# Changing a minibinder against SigW

The target is the bacterial ECF RNA polymerase sigma factor SigW.

Target sequence: MRVTGEYRESDSHMTAEGVTAIEEVVFRESFDSFYQRELDAVVGLAYVLSGSKTGAEDLAQEGFLAAYRQWDRVTTYDNPGAWVRRVVANRAVSAARRRGSEMKALLRLNRPTFEFMVIPEESAHVWEEVRRLPKRQTQVVVLRYFDRQKIPAIADILGISQNTVKTHLLRAKETLAKRLEQEIRP

Starting binder: EIEFIILIILILILTIKNKVDRAVANGSGGDSGEEKRKLREYIIKLIRKFFKRYPKDAKAMYKVLTNSDELDEEQRKILQEAYAEFLKEQK

Folding the sequences together gives this model.
Amino acid sequence: MRVTGEYRESDSHMTAEGVTAIEEVVFRESFDSFYQRELDAVVGLAYVLSGSKTGAEDLAQEGFLAAYRQWDRVTTYDNPGAWVRRVVANRAVSAARRRGSEMKALLRLNRPTFEFMVIPEESAHVWEEVRRLPKRQTQVVVLRYFDRQKIPAIADILGISQNTVKTHLLRAKETLAKRLEQEIRP
Amino acid sequence: EIEFIILIILILILTIKNKVDRAVANGSGGDSGEEKRKLREYIIKLIRKFFKRYPKDAKAMYKVLTNSDELDEEQRKILQEAYAEFLKEQK
Repeated sequence: MRVTGEYRESDSHMTAEGVTAIEEVVFRESFDSFYQRELDAVVGLAYVLSGSKTGAEDLAQEGFLAAYRQWDRVTTYDNPGAWVRRVVANRAVSAARRRGSEMKALLRLNRPTFEFMVIPEESAHVWEEVRRLPKRQTQVVVLRYFDRQKIPAIADILGISQNTVKTHLLRAKETLAKRLEQEIRP
Repeated sequence: EIEFIILIILILILTIKNKVDRAVANGSGGDSGEEKRKLREYIIKLIRKFFKRYPKDAKAMYKVLTNSDELDEEQRKILQEAYAEFLKEQK
């Protein structure tokens, strides 16, 4: 039987000896709780991958809607957040390649990740160059360094091997170093 | 977290090598030595700014960077100098 930390049951009716024994209850996280805890991170990921704030909100909503439709299955996964991130990562780069900025002000962001960027001039330029990398390199760099995923999780999110993730990271860093070198002024 | 800052620092360090290698290939005489020195000082300054911005994470970032097999010996010295200057400024 699978045991998760999604639910805790307590029995207030009375047994002093029983209190510790009853705290081990199996339950699953609600979609609303999952949505609230993941929303800011997933929108931020979509924003950095796509370069569009309004497009990012739409992409995040598409990912969460897909998870909602399958929530009974998705909530049983070891990492439901990876499932949503896969949907967003696959679509965000494709959306950046399409023209069109369908505006849909449906989502109010409580905490965008913009405060994470410490040196705006250098940091903004770096993310622009990251978006100009080949698709897999962009996805891997953003997942690794913006979304703070470790290599095994990135491999799982993208459906590629860990060695392929490492190769993409190496190539991306070499390309970024070459492209950004003209921005370093003595 | 600190992983983005680690990426930026690695890119800066790799960039100085690329600029030095191009200056040598183009045959820039005595001016290439001065450019290398100025670029080195500028990179150290930028790396130090990152450490100062995240002082609680600076030791962890430095440890990850110095253990990286992506840096050669000169690049490690640049990182060491930037971290040492950051420590002096913390008094």

Nothing here is measured in an assay: all structures and effects on binding are a model's predictions.

## L10E and L46A

The starting binder has no reliably modelled position on the target. What happens with L10E in its first helix and L46A in its second?

Prediction: The variant ranks far higher and becomes the baseline. E10 hydrogen-bonds to target Y145 and forms a salt bridge with target K173, while A46 only grazes target P186. The polar pairing plausibly anchors the helix, though neither change is tested alone.

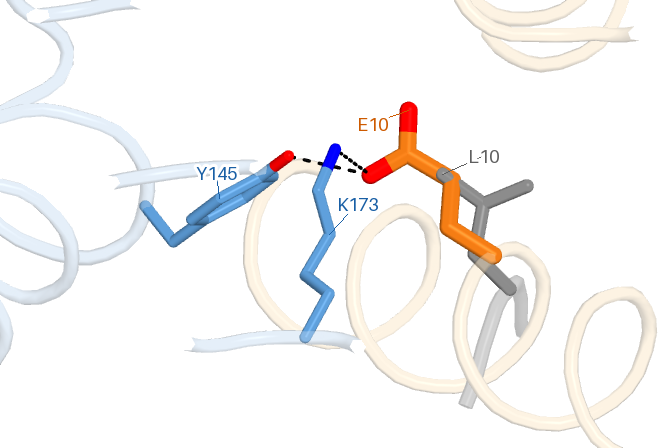
L10E beside target Y145 and K173, with the old side chain gray, the new one orange and target residues blue. Each close-up shows one of several predicted models, with close polar atoms joined by dashes; some don't hold up in repeat predictions, and the text doesn't count them.

## I11V

Binder I11 rests against target L176, A177 and I184. What does shortening it to valine do?

Prediction: It is expected to hurt, so I11 stays. V11 keeps L176 and A177 but loses I184. Although neighboring binder residues gain contacts, this hydrophobic patch seems to prefer isoleucine's reach.

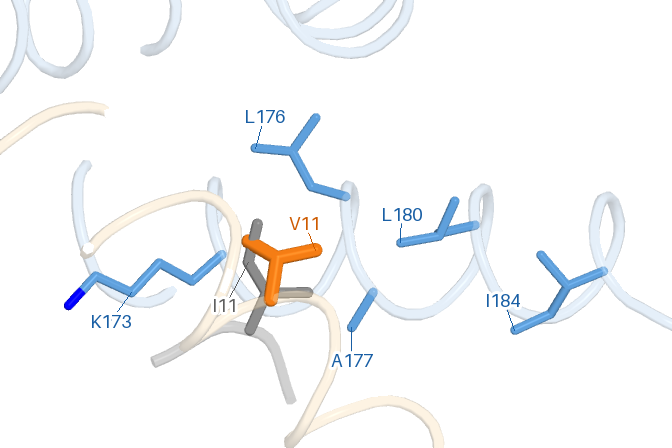
I11V near target L176, A177, L180 and I184.

## F4E

Early in the first helix, binder F4 lies against target S123, V126 and W127. How does glutamate compare?

Prediction: F4E comes out ahead and is kept. E4 hydrogen-bonds to target S123, W127 and the backbone of A124. The binder shifts, bringing its L7 onto target V126 and W127, while its E70 loses a salt bridge to target K173. This site appears to reward a hydrogen-bond acceptor.

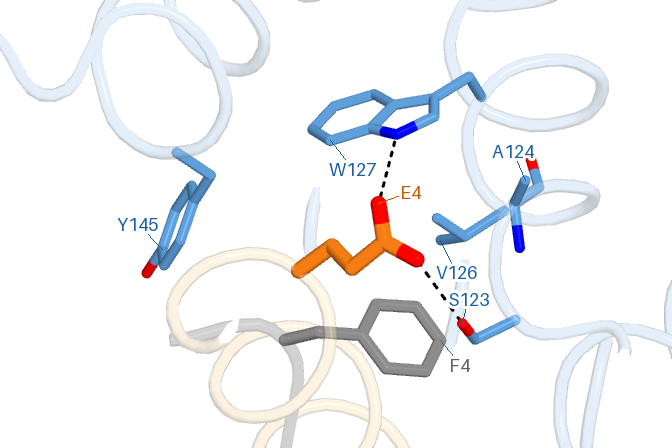
F4E beside target S123, A124, V126 and W127.

## N18K

Binder N18 only brushes target A177, K178 and E181. What does a longer, positive lysine do here?

Prediction: The variant ranks lower and is dropped. K18 meets target E174 and A177, and binder E70 regains its bridge, but salt bridges from binder E35 and R53 to target R185 and E121 disappear. Those losses may outweigh the gains.

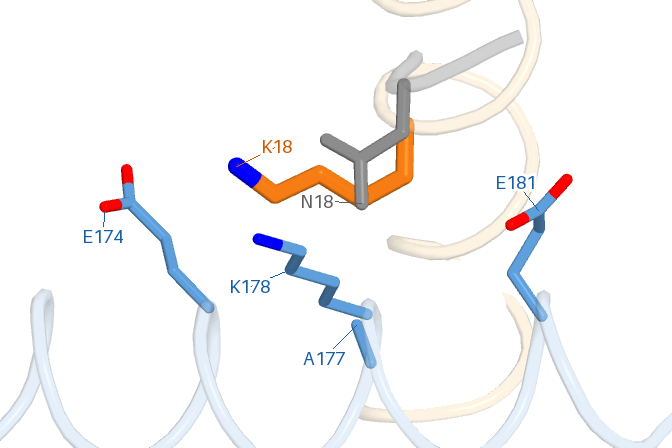
N18K near target E174, A177, K178 and E181.

## R53K

In the second helix, binder R53 leans on target P120 and pairs with E121. What if it becomes lysine?

Prediction: The change is predicted to be neutral, and R53 stays. Lysine preserves both interactions, suggesting that either positive side chain serves. Binder E35 loses its bridge to target R185 without evident cost.

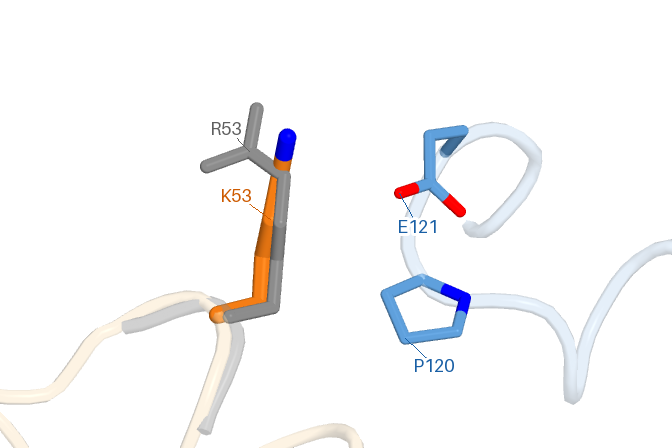
R53K beside target P120 and E121.

## K49R, Y54F and D57S

Binder K49 grazes target P120, loop residue Y54 skims P120 and S123, and third-helix D57 has no lasting target contact. How do arginine, phenylalanine and serine fare in their places?

Prediction: The variant ranks about level with the baseline, which stands. R49 sits more closely against P120, F54 still skims it, and S57 stays out of contact, so the interface changes little.

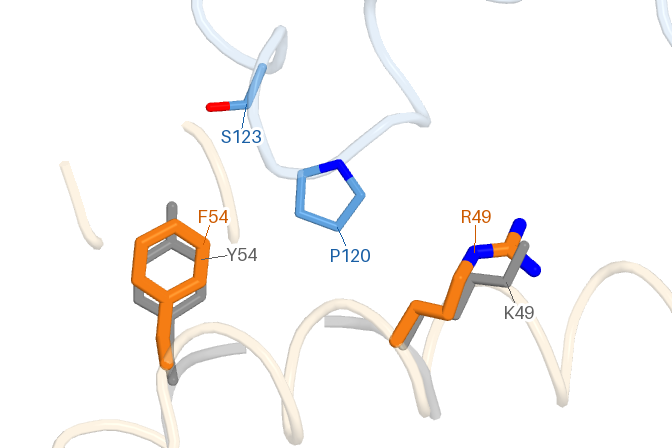
K49R and Y54F near target P120 and S123.

## K56Q

Binder K56, in the third helix, makes no persistent contact with the target. Does replacing it with glutamine matter?

Prediction: K56Q is predicted to be harmless, but is not adopted. Q56 finds no partner either, which probably explains the indifference.

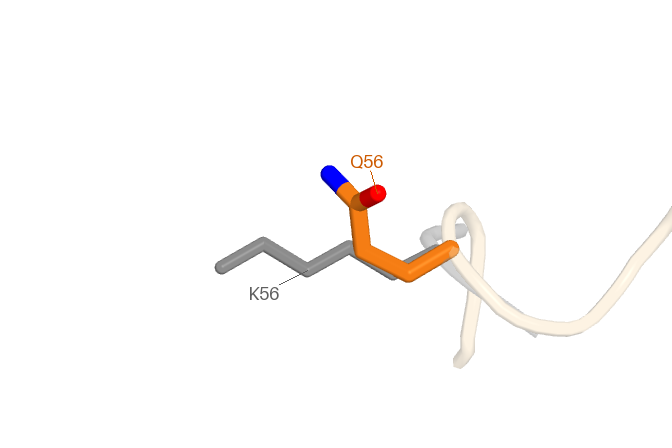
K56Q, with no target residue close enough to draw.

## E3G, T15V and L39Y

Binder E3 touches target Y145 and R148, binder T15 lies on target A177, L180 and E181, and second-helix L39 meets target I184. What follows from glycine, valine and tyrosine at these positions?

Prediction: Together they are expected to help, and all enter the baseline. G3 nearly lets go of Y145, which binder I6 now contacts. V15 keeps threonine's partners, while Y39 keeps I184 and, along with binder Y42, reaches target P186. A better hydrophobic match at 15 and broader packing at 39 may contribute, but their shares cannot be separated.

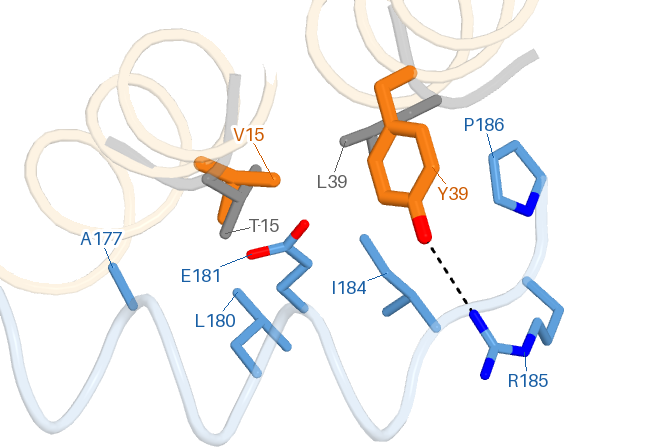
T15V and L39Y near target A177, L180, E181, I184 and P186.

## E4Y

Binder E4 hydrogen-bonds to target S123 and W127. How does tyrosine, a ring with a hydroxyl, perform there?

Prediction: E4Y comes out behind, so glutamate remains. Y4 lies against target P120, S123 and W127 without those hydrogen bonds, and binder L7 loses target V126, W127 and V141. As with phenylalanine, aromatic packing seems a poor substitute for the carboxylate's bonds.

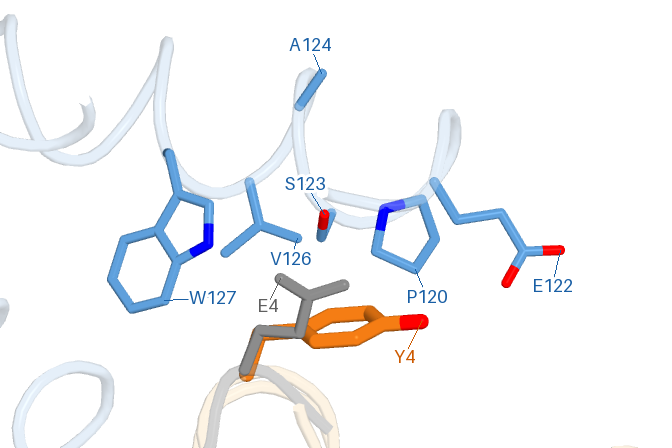
E4Y near target P120, S123, V126 and W127.

## G3K, Y42W and R53F

Binder G3 grazes target Y145, binder Y42 covers target I184 and P186, and binder R53 engages target P120 and E121. What if they become lysine, tryptophan and phenylalanine?

Prediction: The combination is predicted to be strongly deleterious and is discarded. K3 reaches target F146 and R148, but W42 only brushes R185 and P186, and F53 holds no contact. Binder L7 also loses target K173, and binder I11 loses target M117. The damage looks distributed, with no single change isolated as its cause.

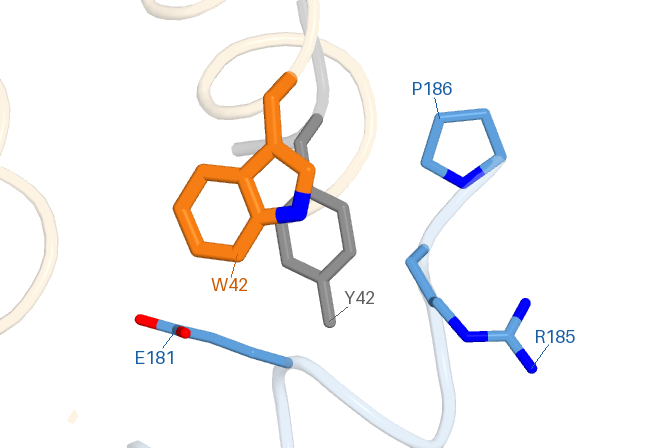
Y42W near target E181, R185 and P186, with the old binder laid onto the new pose.

## R53K and Y54F

Binder R53 bridges to target E121 and touches P120, while binder Y54 skims P120 and S123. What does lysine beside phenylalanine do on this baseline?

Prediction: The pair ranks about the same and is not kept. K53 retains the salt bridge and F54 still grazes P120, again suggesting that this edge tolerates conservative changes.

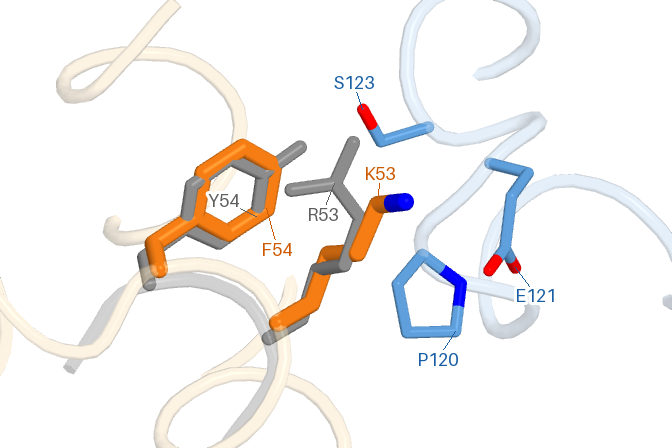
R53K and Y54F beside target P120, E121 and S123.

## I5V and E70Y

Binder I5 lightly touches target S123, and the binder's loop residue E70 forms a salt bridge with target K173 on this baseline. How do valine and tyrosine fare?

Prediction: The variant comes out far behind and is set aside. V5 has no lasting contact, while Y70 lies on target R144 and Y145 and hydrogen-bonds to the R144 backbone. Binder L7, I8 and I11 lose target K173, S123 and M117, respectively. The new loop contacts may unsettle the first helix, though I5V could share the blame.

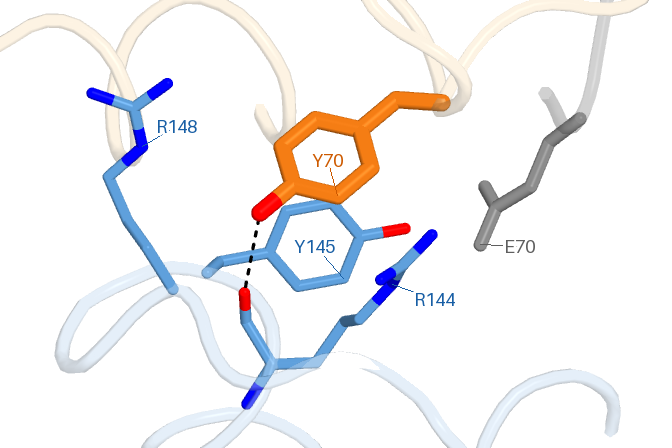
E70Y near target R144, Y145 and R148, with the old binder laid onto the new pose.

## L12V

Binder L12 sits against target L180. What is the effect of a shorter, beta-branched valine?

Prediction: L12V ranks far lower, so leucine stays. V12 contacts target I184 instead, binder L7 loses target V126 and V141, and binder I11 loses target M117. Leucine's reach may help seat the whole helix.

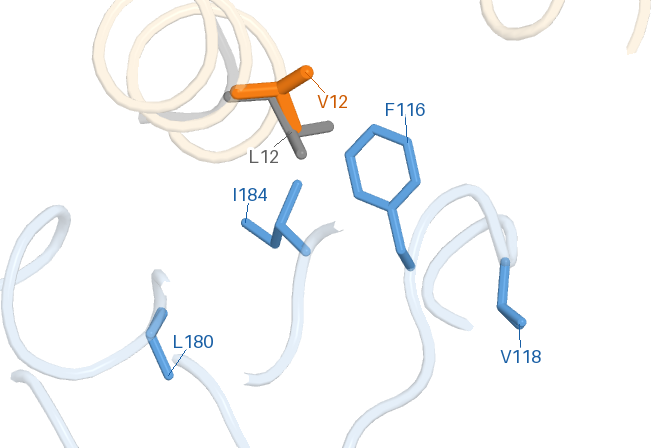
L12V near target F116, V118, L180 and I184.

## I11V, N18K and K49R

Binder I11 now contacts target M117, L176, A177 and L180. Binder N18 brushes target A177, K178 and E181, and binder K49 rests on target P120. What happens with valine, lysine and arginine together?

Prediction: The set is predicted to be neutral, and the baseline holds. V11 trades L180 for target K173, K18 meets target E174, and R49 hydrogen-bonds to the backbone of target V118. I11V and N18K each rank lower alone on earlier baselines, so added second-helix packing against target M117 and V118 may compensate here.

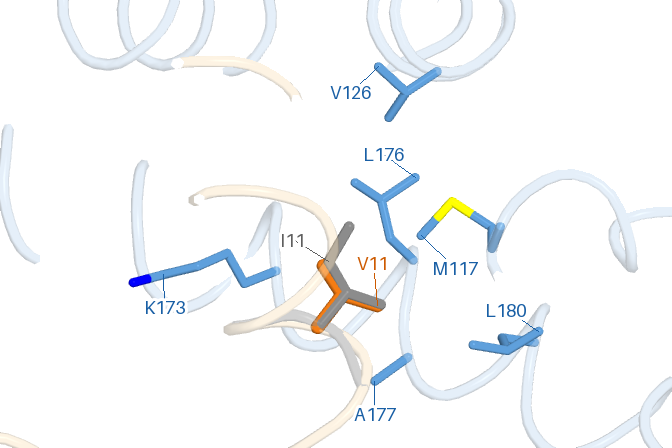
I11V among target M117, K173, L176, A177 and L180.

## I8L, N18K and R22E

Binder I8 lies on target S123 and V126. Further along, binder N18 grazes target A177, K178 and E181, and binder R22 pairs with E181. Where do leucine, lysine and glutamate leave the design?

Prediction: They are expected to hurt greatly and are not retained. L8 keeps only V126, and K18 bridges to E181, but E22 puts a negative charge beside that same glutamate. Binder L7 loses target V126 and V141, and binder I11 loses target M117. Repulsion and altered packing are both plausible causes.

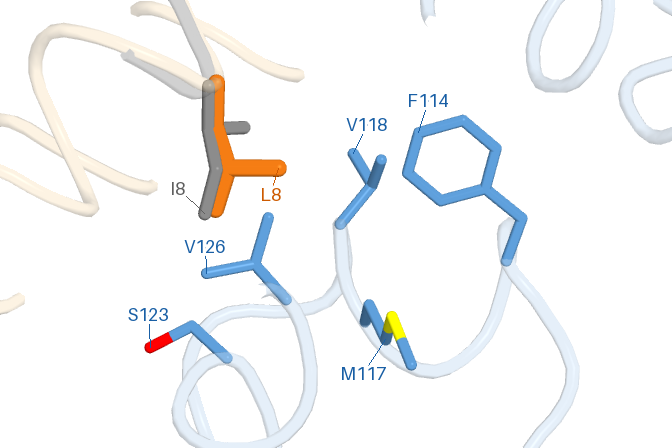
I8L near target M117, V118, S123 and V126.

## Y54F

Binder Y54 makes only glancing contact with target P120 and S123. What does removing just its hydroxyl do?

Prediction: The variant ranks level, and Y54 remains. F54 still skims P120, so the hydroxyl appears dispensable.

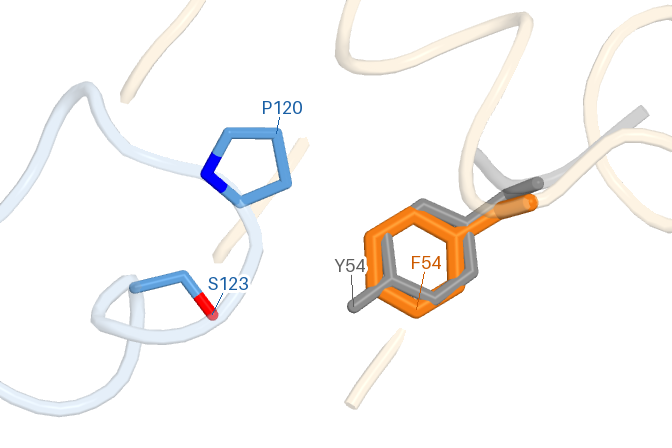
Y54F beside target P120 and S123.

## E1S

E1, at the binder's N-terminus, has no stable target partner. Does serine make a difference?

Prediction: E1S is predicted to be neutral and is not adopted. S1 likewise holds no contact, consistent with a position outside the interface.

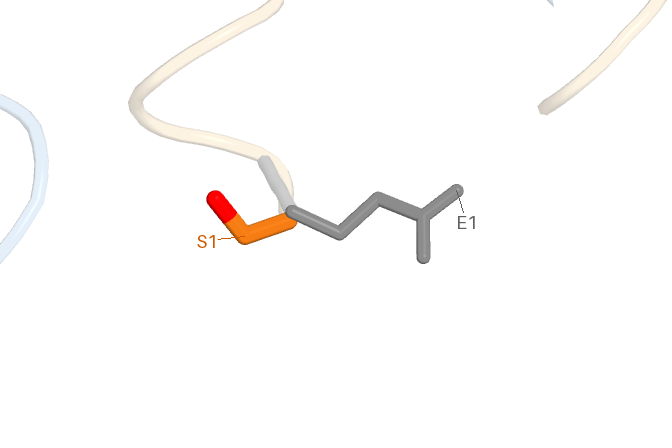
E1S, with no target residue near enough to show.

## The resulting design

The best design carries E3G, F4E, L10E, T15V, L39Y and L46A. It ranks far higher than the start, with a confidently predicted interface.

Final binder: EIGEIILIIEILILVIKNKVDRAVANGSGGDSGEEKRKYREYIIKAIRKFFKRYPKDAKAMYKVLTNSDELDEEQRKILQEAYAEFLKEQK

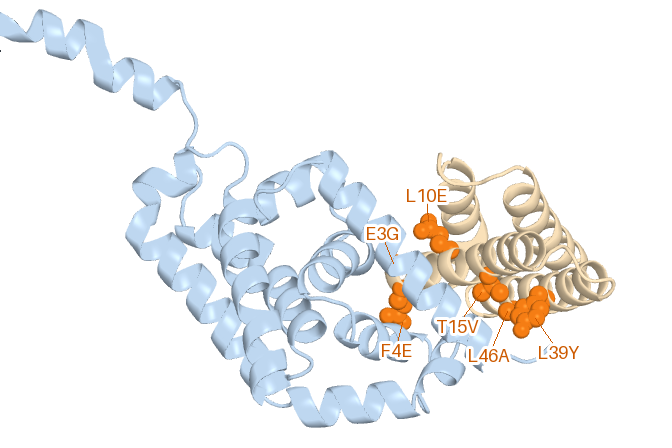
The final complex, with the target pale blue, the binder pale orange and side chains that differ from the start as orange spheres.

## What does SigW want from a binder?

The predictions favor a first helix that combines hydrophobic packing with glutamate anchors. Binder E4 hydrogen-bonds to target S123 and W127, and binder E10 engages target Y145 and K173. The binder's aliphatic L7, I8, I11, L12 and V15 cover a surface that includes target M117, V126, W127, V141, L176, A177 and L180.

Around this core, the favored design sets binder Y39 and Y42 against target I184 and P186, and binder F50 against target V118 and P120. Complementary charges line the rim: binder K19 and R22 face target E181, arginine or lysine at 53 faces target E121, and binder E70 faces target K173.

The predictions disfavor aromatics at binder position 4, valine at 12 and, as lone changes, I11V and N18K. Removing or reversing the charges at 22, 53 or 70 also looks risky, though each is tried only alongside other changes. Every variant that falls far behind loses the contact between binder I11 and target M117, plus some L7 packing, so preserving the seating of the first helix appears more valuable than adding contacts at the edges.